Target: Endodeoxyribonuclease

Target sequence: MTVAALVLRLNGEPRGKGRPRVDARGAFPRIHTDSKTAKYERSVRAAAAAEMDGRDPFEGPVSVALRFRMPIPRSATKRVRAAMAAGEIAHTSRSDLDNMAKAILDALNTVAFADDAQICRLFCTKVYAETPGVDVKVEAFAPQAGAEQ

Starting binder sequence: SDSAEEAKAAIAELREITKNQTAGEIAEDVYNVVAHKSGEEAGERYKRAFERYEKKRGPAVTFEDAIEAFIEVFPDDAAKELARLARILRNLQ

All structures and binding outcomes here are computed, not measured, and may be mistaken.

## Candidate 1

What happens when the binder takes Ser1 to Asp, Gln21 to Asp and His36 to Glu?

Prediction: It underperforms the starting baseline in silico by a wide margin. Binder His36 lies against target Ala47 and hydrogen-bonds to Glu51, whereas the candidate has no reliable placement. Repulsion between the new glutamate and target Glu51 is plausible, though that edit is not tested alone.

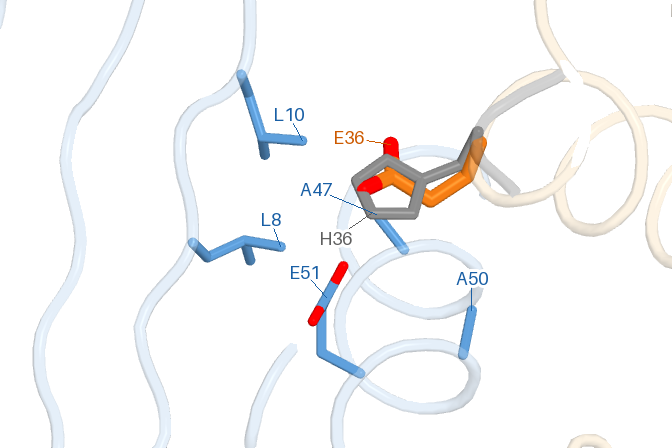
His36 to Glu, overlaid on the baseline's pose, with the old side chain gray, the new one orange, and target residues including Ala47 and Glu51 blue. Each close-up shows one of several predicted models, with close polar atoms joined by dashes; the discussion ignores those that don't recur across predictions.

## Candidate 2

How does the binder fare with Asp29 to Tyr, Asn32 to Asp and Arg87 to Ser?

Prediction: A weaker binder is expected. The edits remove the charges behind two salt bridges, binder Asp29 with target Arg42 and binder Arg87 with target Asp53. That may explain the decline, but the new complex is too uncertain to interpret.

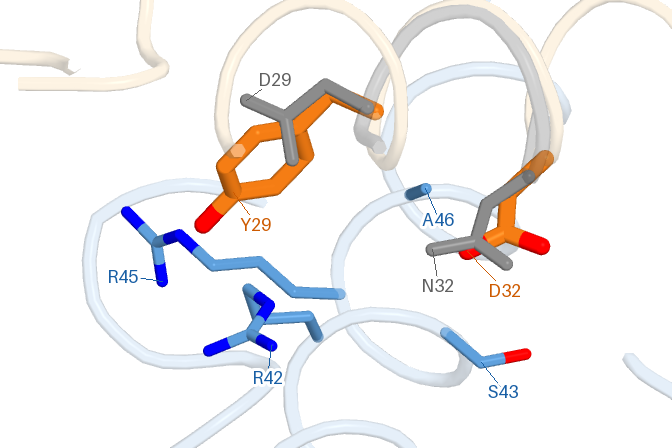
Asn32 to Asp and Asp29 to Tyr, beside target Arg42, Ser43 and Ala46.

## Candidate 3

What about Asn32 to Thr, His36 to Trp and Arg87 to Glu?

Prediction: This candidate greatly underperforms in silico, and no dependable binding mode emerges. Tryptophan may be too bulky for the histidine's place by target Ala47 and Glu51. Glutamate at binder position 87 may also repel target Asp53, which arginine attracts.

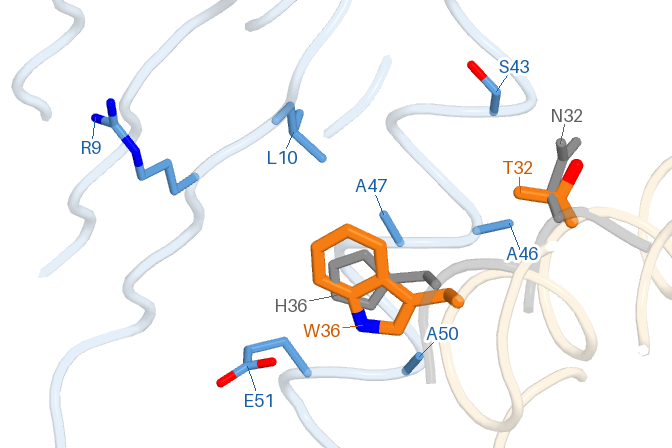
His36 to Trp and Asn32 to Thr, near target Ser43, Ala47 and Glu51.

## Candidate 4

What does Leu92 to Met do on its own?

Prediction: It is expected to give a much stronger binder, and becomes the baseline. Leucine rests against target Arg45 and Ala49. Methionine keeps both, along with the backbone hydrogen bond to Arg45, and also reaches Arg42 and Ala46. Its flexible, unbranched chain probably fits this face of the target helix more snugly. The gain comes even though binder Glu28 loses its salt bridge to target Arg42.

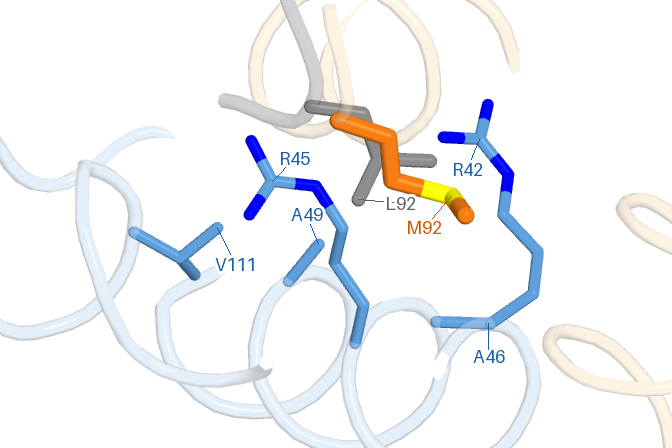
Leu92 to Met, with target Arg42, Arg45, Ala46 and Ala49.

## Candidate 5

How do Gln21 to Met, Arg57 to Lys and Asn91 to Arg affect the binder?

Prediction: The candidate outperforms the baseline in silico, and all three edits carry forward. Binder Asn91 only grazes the target, while the longer, positive arginine forms a salt bridge with target Asp56. This is the likeliest contributor, since binder position 21 still just brushes target Arg42 and position 57 makes no lasting contact, but the edits are not separated.

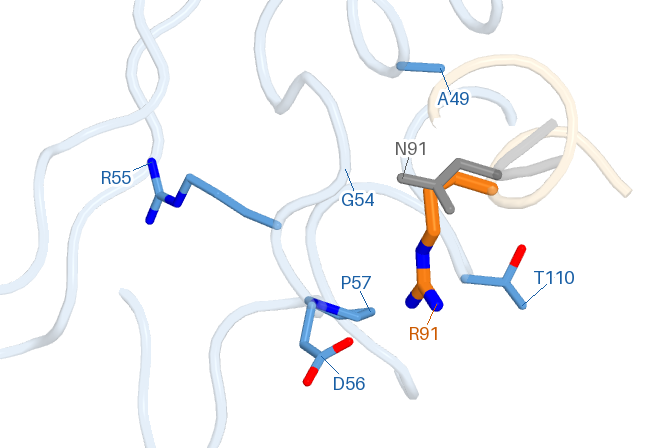
Asn91 to Arg, beside target Gly54, Arg55 and Asp56.

## Candidate 6

What follows from Thr22 to Ser, Tyr31 to Gln and Ser38 to Ala?

Prediction: The result is expected to be a weaker binder. None of these binder positions consistently touches the target before or after, and binder Glu28 gains a contact with target Lys39. The contacts do not explain the decline.

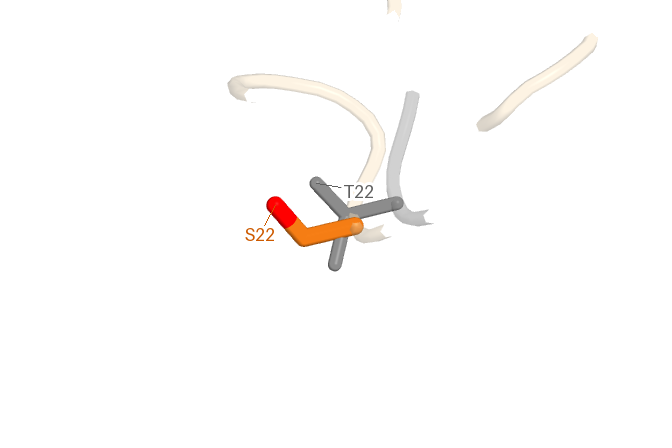
Thr22 to Ser, with no target residue near enough to draw.

## Candidate 7

How does Gly43 to Ala compare with the baseline?

Prediction: The two perform about equally in silico, so glycine stays. This position in the binder's third helix does not engage the target with either residue. A new contact between binder His36 and target Ala50 brings no evident benefit.

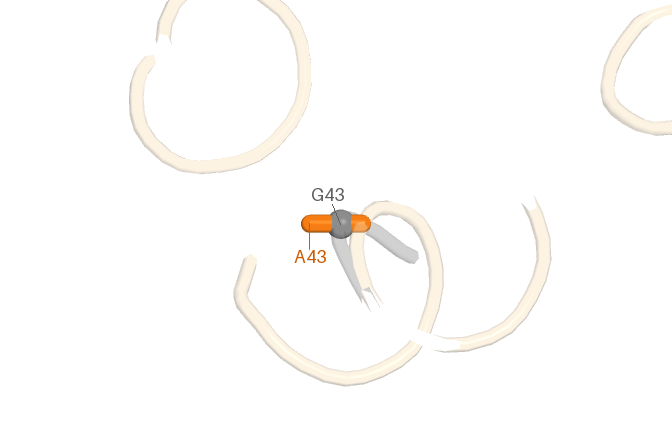
Gly43 to Ala, with no target residue in drawing range.

## Candidate 8

What comes of Ile88 to Leu, Arg91 to Gln and Gln93 to Phe?

Prediction: A much weaker binder is expected, with no trustworthy position on the target. In the baseline, binder Ile88 covers target Ala49 and Ala50, binder Arg91 pairs with target Asp56, and the backbone of binder Gln93 hydrogen-bonds to target Arg45. Losing the charge and reshaping the nonpolar contact could both matter.

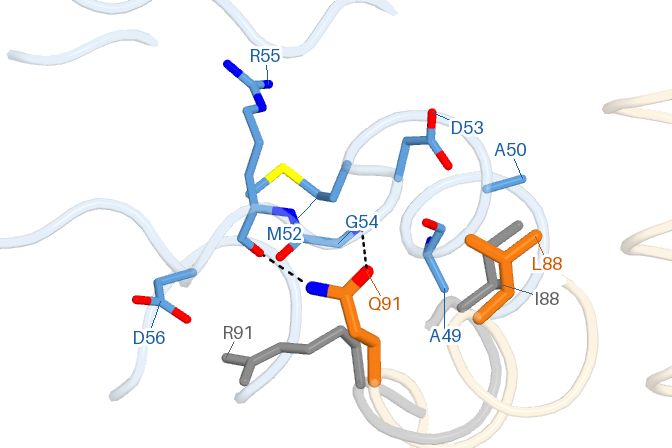
Arg91 to Gln and Ile88 to Leu, near target Ala49, Ala50 and Asp56.

## Candidate 9

And if the edits are His36 to Met, Arg87 to Tyr and Gln93 to Glu?

Prediction: In silico, the candidate underperforms heavily. Its contacts cannot be assigned with confidence, but tyrosine cannot replace the salt bridge from binder Arg87 to target Asp53. Methionine is also ill suited to the histidine's hydrogen bond with target Glu51, though the value of that bond is not isolated.

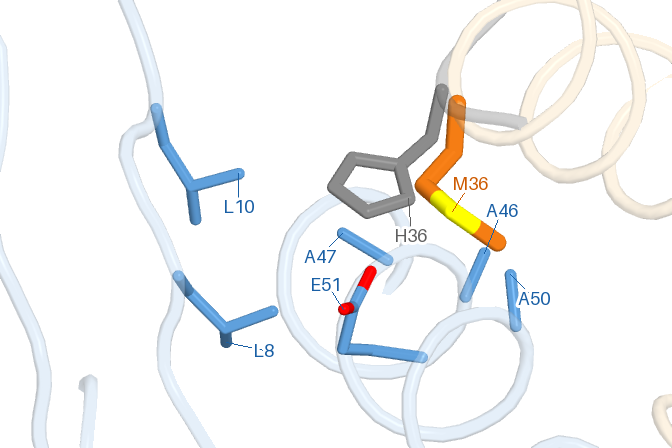
His36 to Met, overlaid on the baseline's pose, near target Ala47, Ala50 and Glu51.

## Candidate 10

What is the effect of Lys37 to Arg, Arg91 to Met and Gln93 to Glu?

Prediction: The candidate roughly matches the baseline in silico and is not kept. Binder position 91 trades its salt bridge with target Asp56 for contact with Ala49, Met52, Gly54 and Val111. Binder Arg37 gains a bridge to target Asp53, and binder Glu93 retains the backbone bond to target Arg45. The gains and losses may cancel.

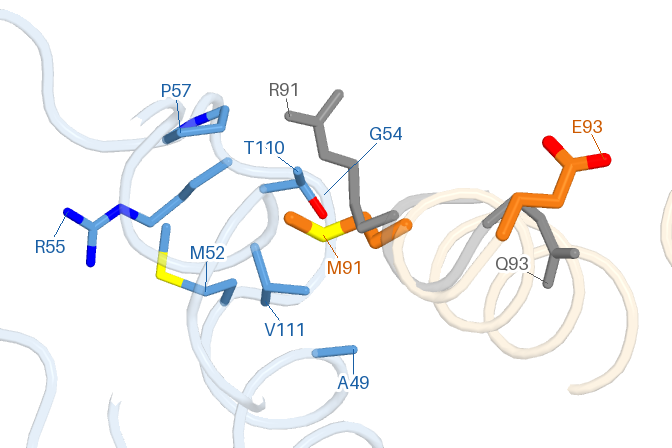
Arg91 to Met and Gln93 to Glu, with target Ala49, Met52 and Val111.

## Candidate 11

Where do Arg87 to Thr, Arg91 to Gly and Met92 to Val leave the binder?

Prediction: It underperforms the baseline in silico. The shorter residues give up the salt bridges to target Asp53 and Asp56, although valine still touches target Arg45 and Ala49. Binder Lys37 and Gln93 also lose hydrogen bonds. Reduced reach and charge along the binder's last helix are a plausible cause.

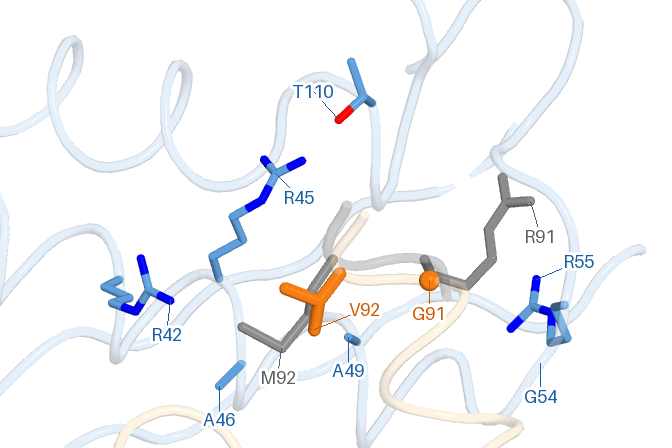
Arg91 to Gly and Met92 to Val, beside target Arg45, Ala49 and Thr110.

## Candidate 12

How does a binder with Asp29 to Leu, Asn32 to Ser and Met92 to Leu perform?

Prediction: It is expected to be a far weaker binder, and its placement is unresolved. Leucine at binder position 29 cannot form the salt bridge with target Arg42. Restoring Leu92 also undoes the favorable edit of candidate 4, so both probably contribute.

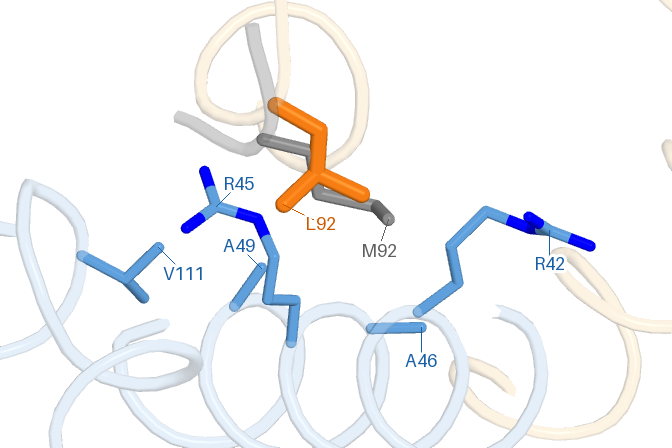
Met92 to Leu, near target Arg42, Arg45, Ala46 and Val111.

## Candidate 13

What happens with Ser1 to Gly, Ala7 to Arg and His36 to Ala?

Prediction: A stronger binder is expected, and all three edits enter the baseline. Binder Ala36 keeps the contact with target Ala47 while giving up the hydrogen bond to Glu51. Elsewhere, binder Ile88 gains target Asp53, and binder Arg91 leaves target Asp56 for Ala49 and the backbone of Met52. A small residue at 36 may let the helices settle together differently. Binder positions 1 and 7 make no steady contact, but indirect effects remain possible.

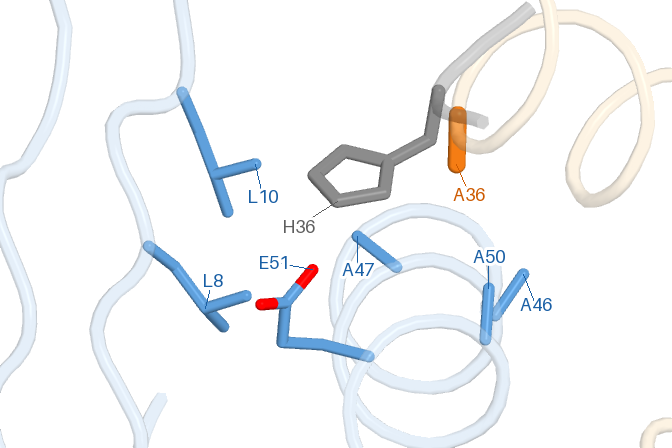
His36 to Ala, facing target Ala46, Ala47, Ala50 and Glu51.

## Candidate 14

What do Asp29 to Glu, Arg84 to Asn and Arg91 to Gln produce?

Prediction: This combination underperforms in silico. Binder Glu29 preserves the bridge to target Arg42, and position 84 loses only a faint contact. The main change is at binder position 91, where arginine lies along target Ala49, Met52 and Val111 and hydrogen-bonds to the backbones of Met52 and Arg55. Glutamine merely skims this region, perhaps because it is too short.

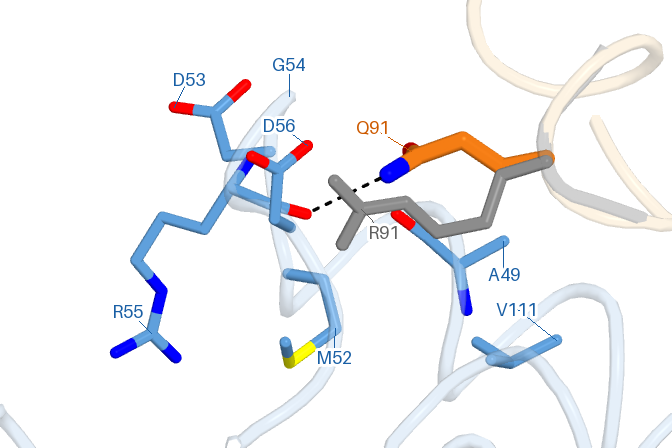
Arg91 to Gln, with target Ala49, Met52, Arg55 and Val111.

## Candidate 15

How about Arg84 to Pro, Arg87 to Met and Ile88 to Met?

Prediction: The expectation is a much weaker binder. Binder Met87 touches target Asp53 without a salt bridge, while Met88 still covers target Ala49 and Ala50. Binder Arg91 shifts from target Ala49 and Met52 back to Asp56, and binder Lys37 picks up a bridge to target Asp53. Besides these rearrangements, proline may disturb the binder's last helix, since it lacks a backbone hydrogen-bond donor.

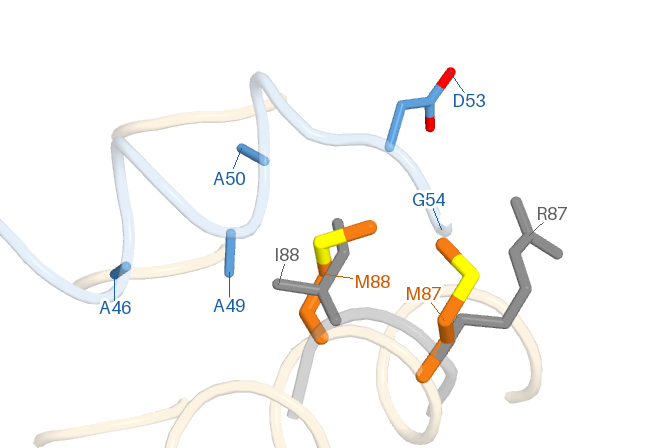
Ile88 to Met and Arg87 to Met, beside target Ala49, Ala50 and Asp53.

## Candidate 16

What results from the binder edits Ala49 to Val, Ile71 to Leu and Met92 to Leu?

Prediction: The candidate underperforms sharply in silico. Leucine touches target Arg42, Arg45 and Ala46 just as methionine does, plus Ala49, so its own contacts do not explain the drop. However, binder Ile88 loses target Asp53, and binder Arg91 loses target Ala49 and its bond to Met52. Leucine may seat the helix less well, in line with candidate 4, or the two edits outside the interface may disturb the fold.

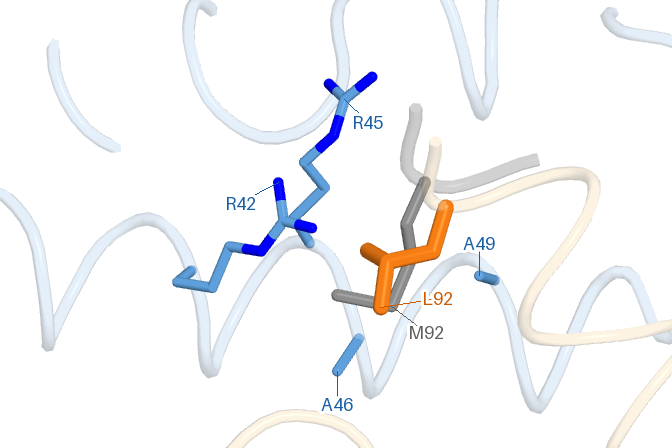
Met92 to Leu, with target Arg42, Arg45, Ala46 and Ala49.

## The resulting design

Candidate 13 is the best overall and is expected to be a much stronger binder than the start. It carries Ser1 to Gly, Ala7 to Arg, Gln21 to Met, His36 to Ala, Arg57 to Lys, Asn91 to Arg and Leu92 to Met.

Final sequence: GDSAEERKAAIAELREITKNMTAGEIAEDVYNVVAAKSGEEAGERYKRAFERYEKKKGPAVTFEDAIEAFIEVFPDDAAKELARLARILRRMQ

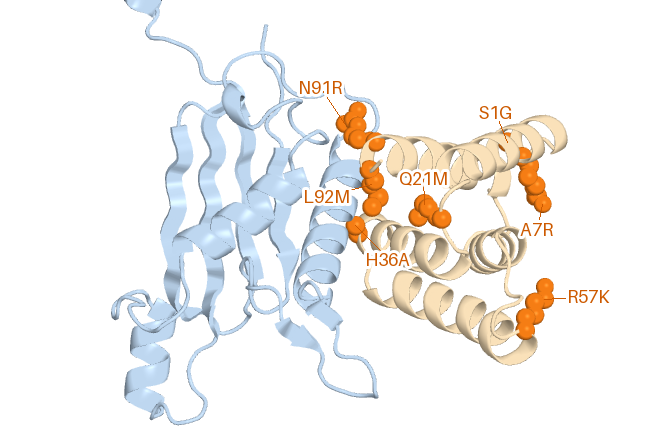
The final complex, with the target pale blue, the binder pale orange, and side chains that differ from the start as orange spheres.

## What does this target want from a binder?

The predictions favor two binder helices covering the target's alanine-rich helical face, with charged partners at either end. On the binder's last helix, methionine at 92 has the clearest support, lying against target Arg42, Arg45 and Ala46. Isoleucine at 88 covers target Ala49 and Ala50. Position 91 appears to suit a long side chain that reaches target Met52 and Val111, with arginine retained and methionine tolerated in one combination. The binder backbone at 92 and 93 hydrogen-bonds to target Arg45.

On the binder's second helix, the favored design places Asn32 against target Ser43, a small Ala36 against target Ala47, and Lys37 against target Ala50. The flanking salt bridges call for an acid at binder position 29, opposite target Arg42, and arginine at 87, opposite target Asp53.

The predictions disfavor removing those charges, returning to leucine at 92, shortening 91, placing an acidic or bulky residue at 36, or putting proline in the last helix. Apart from methionine over leucine at 92, these preferences rest on combined edits and remain tentative.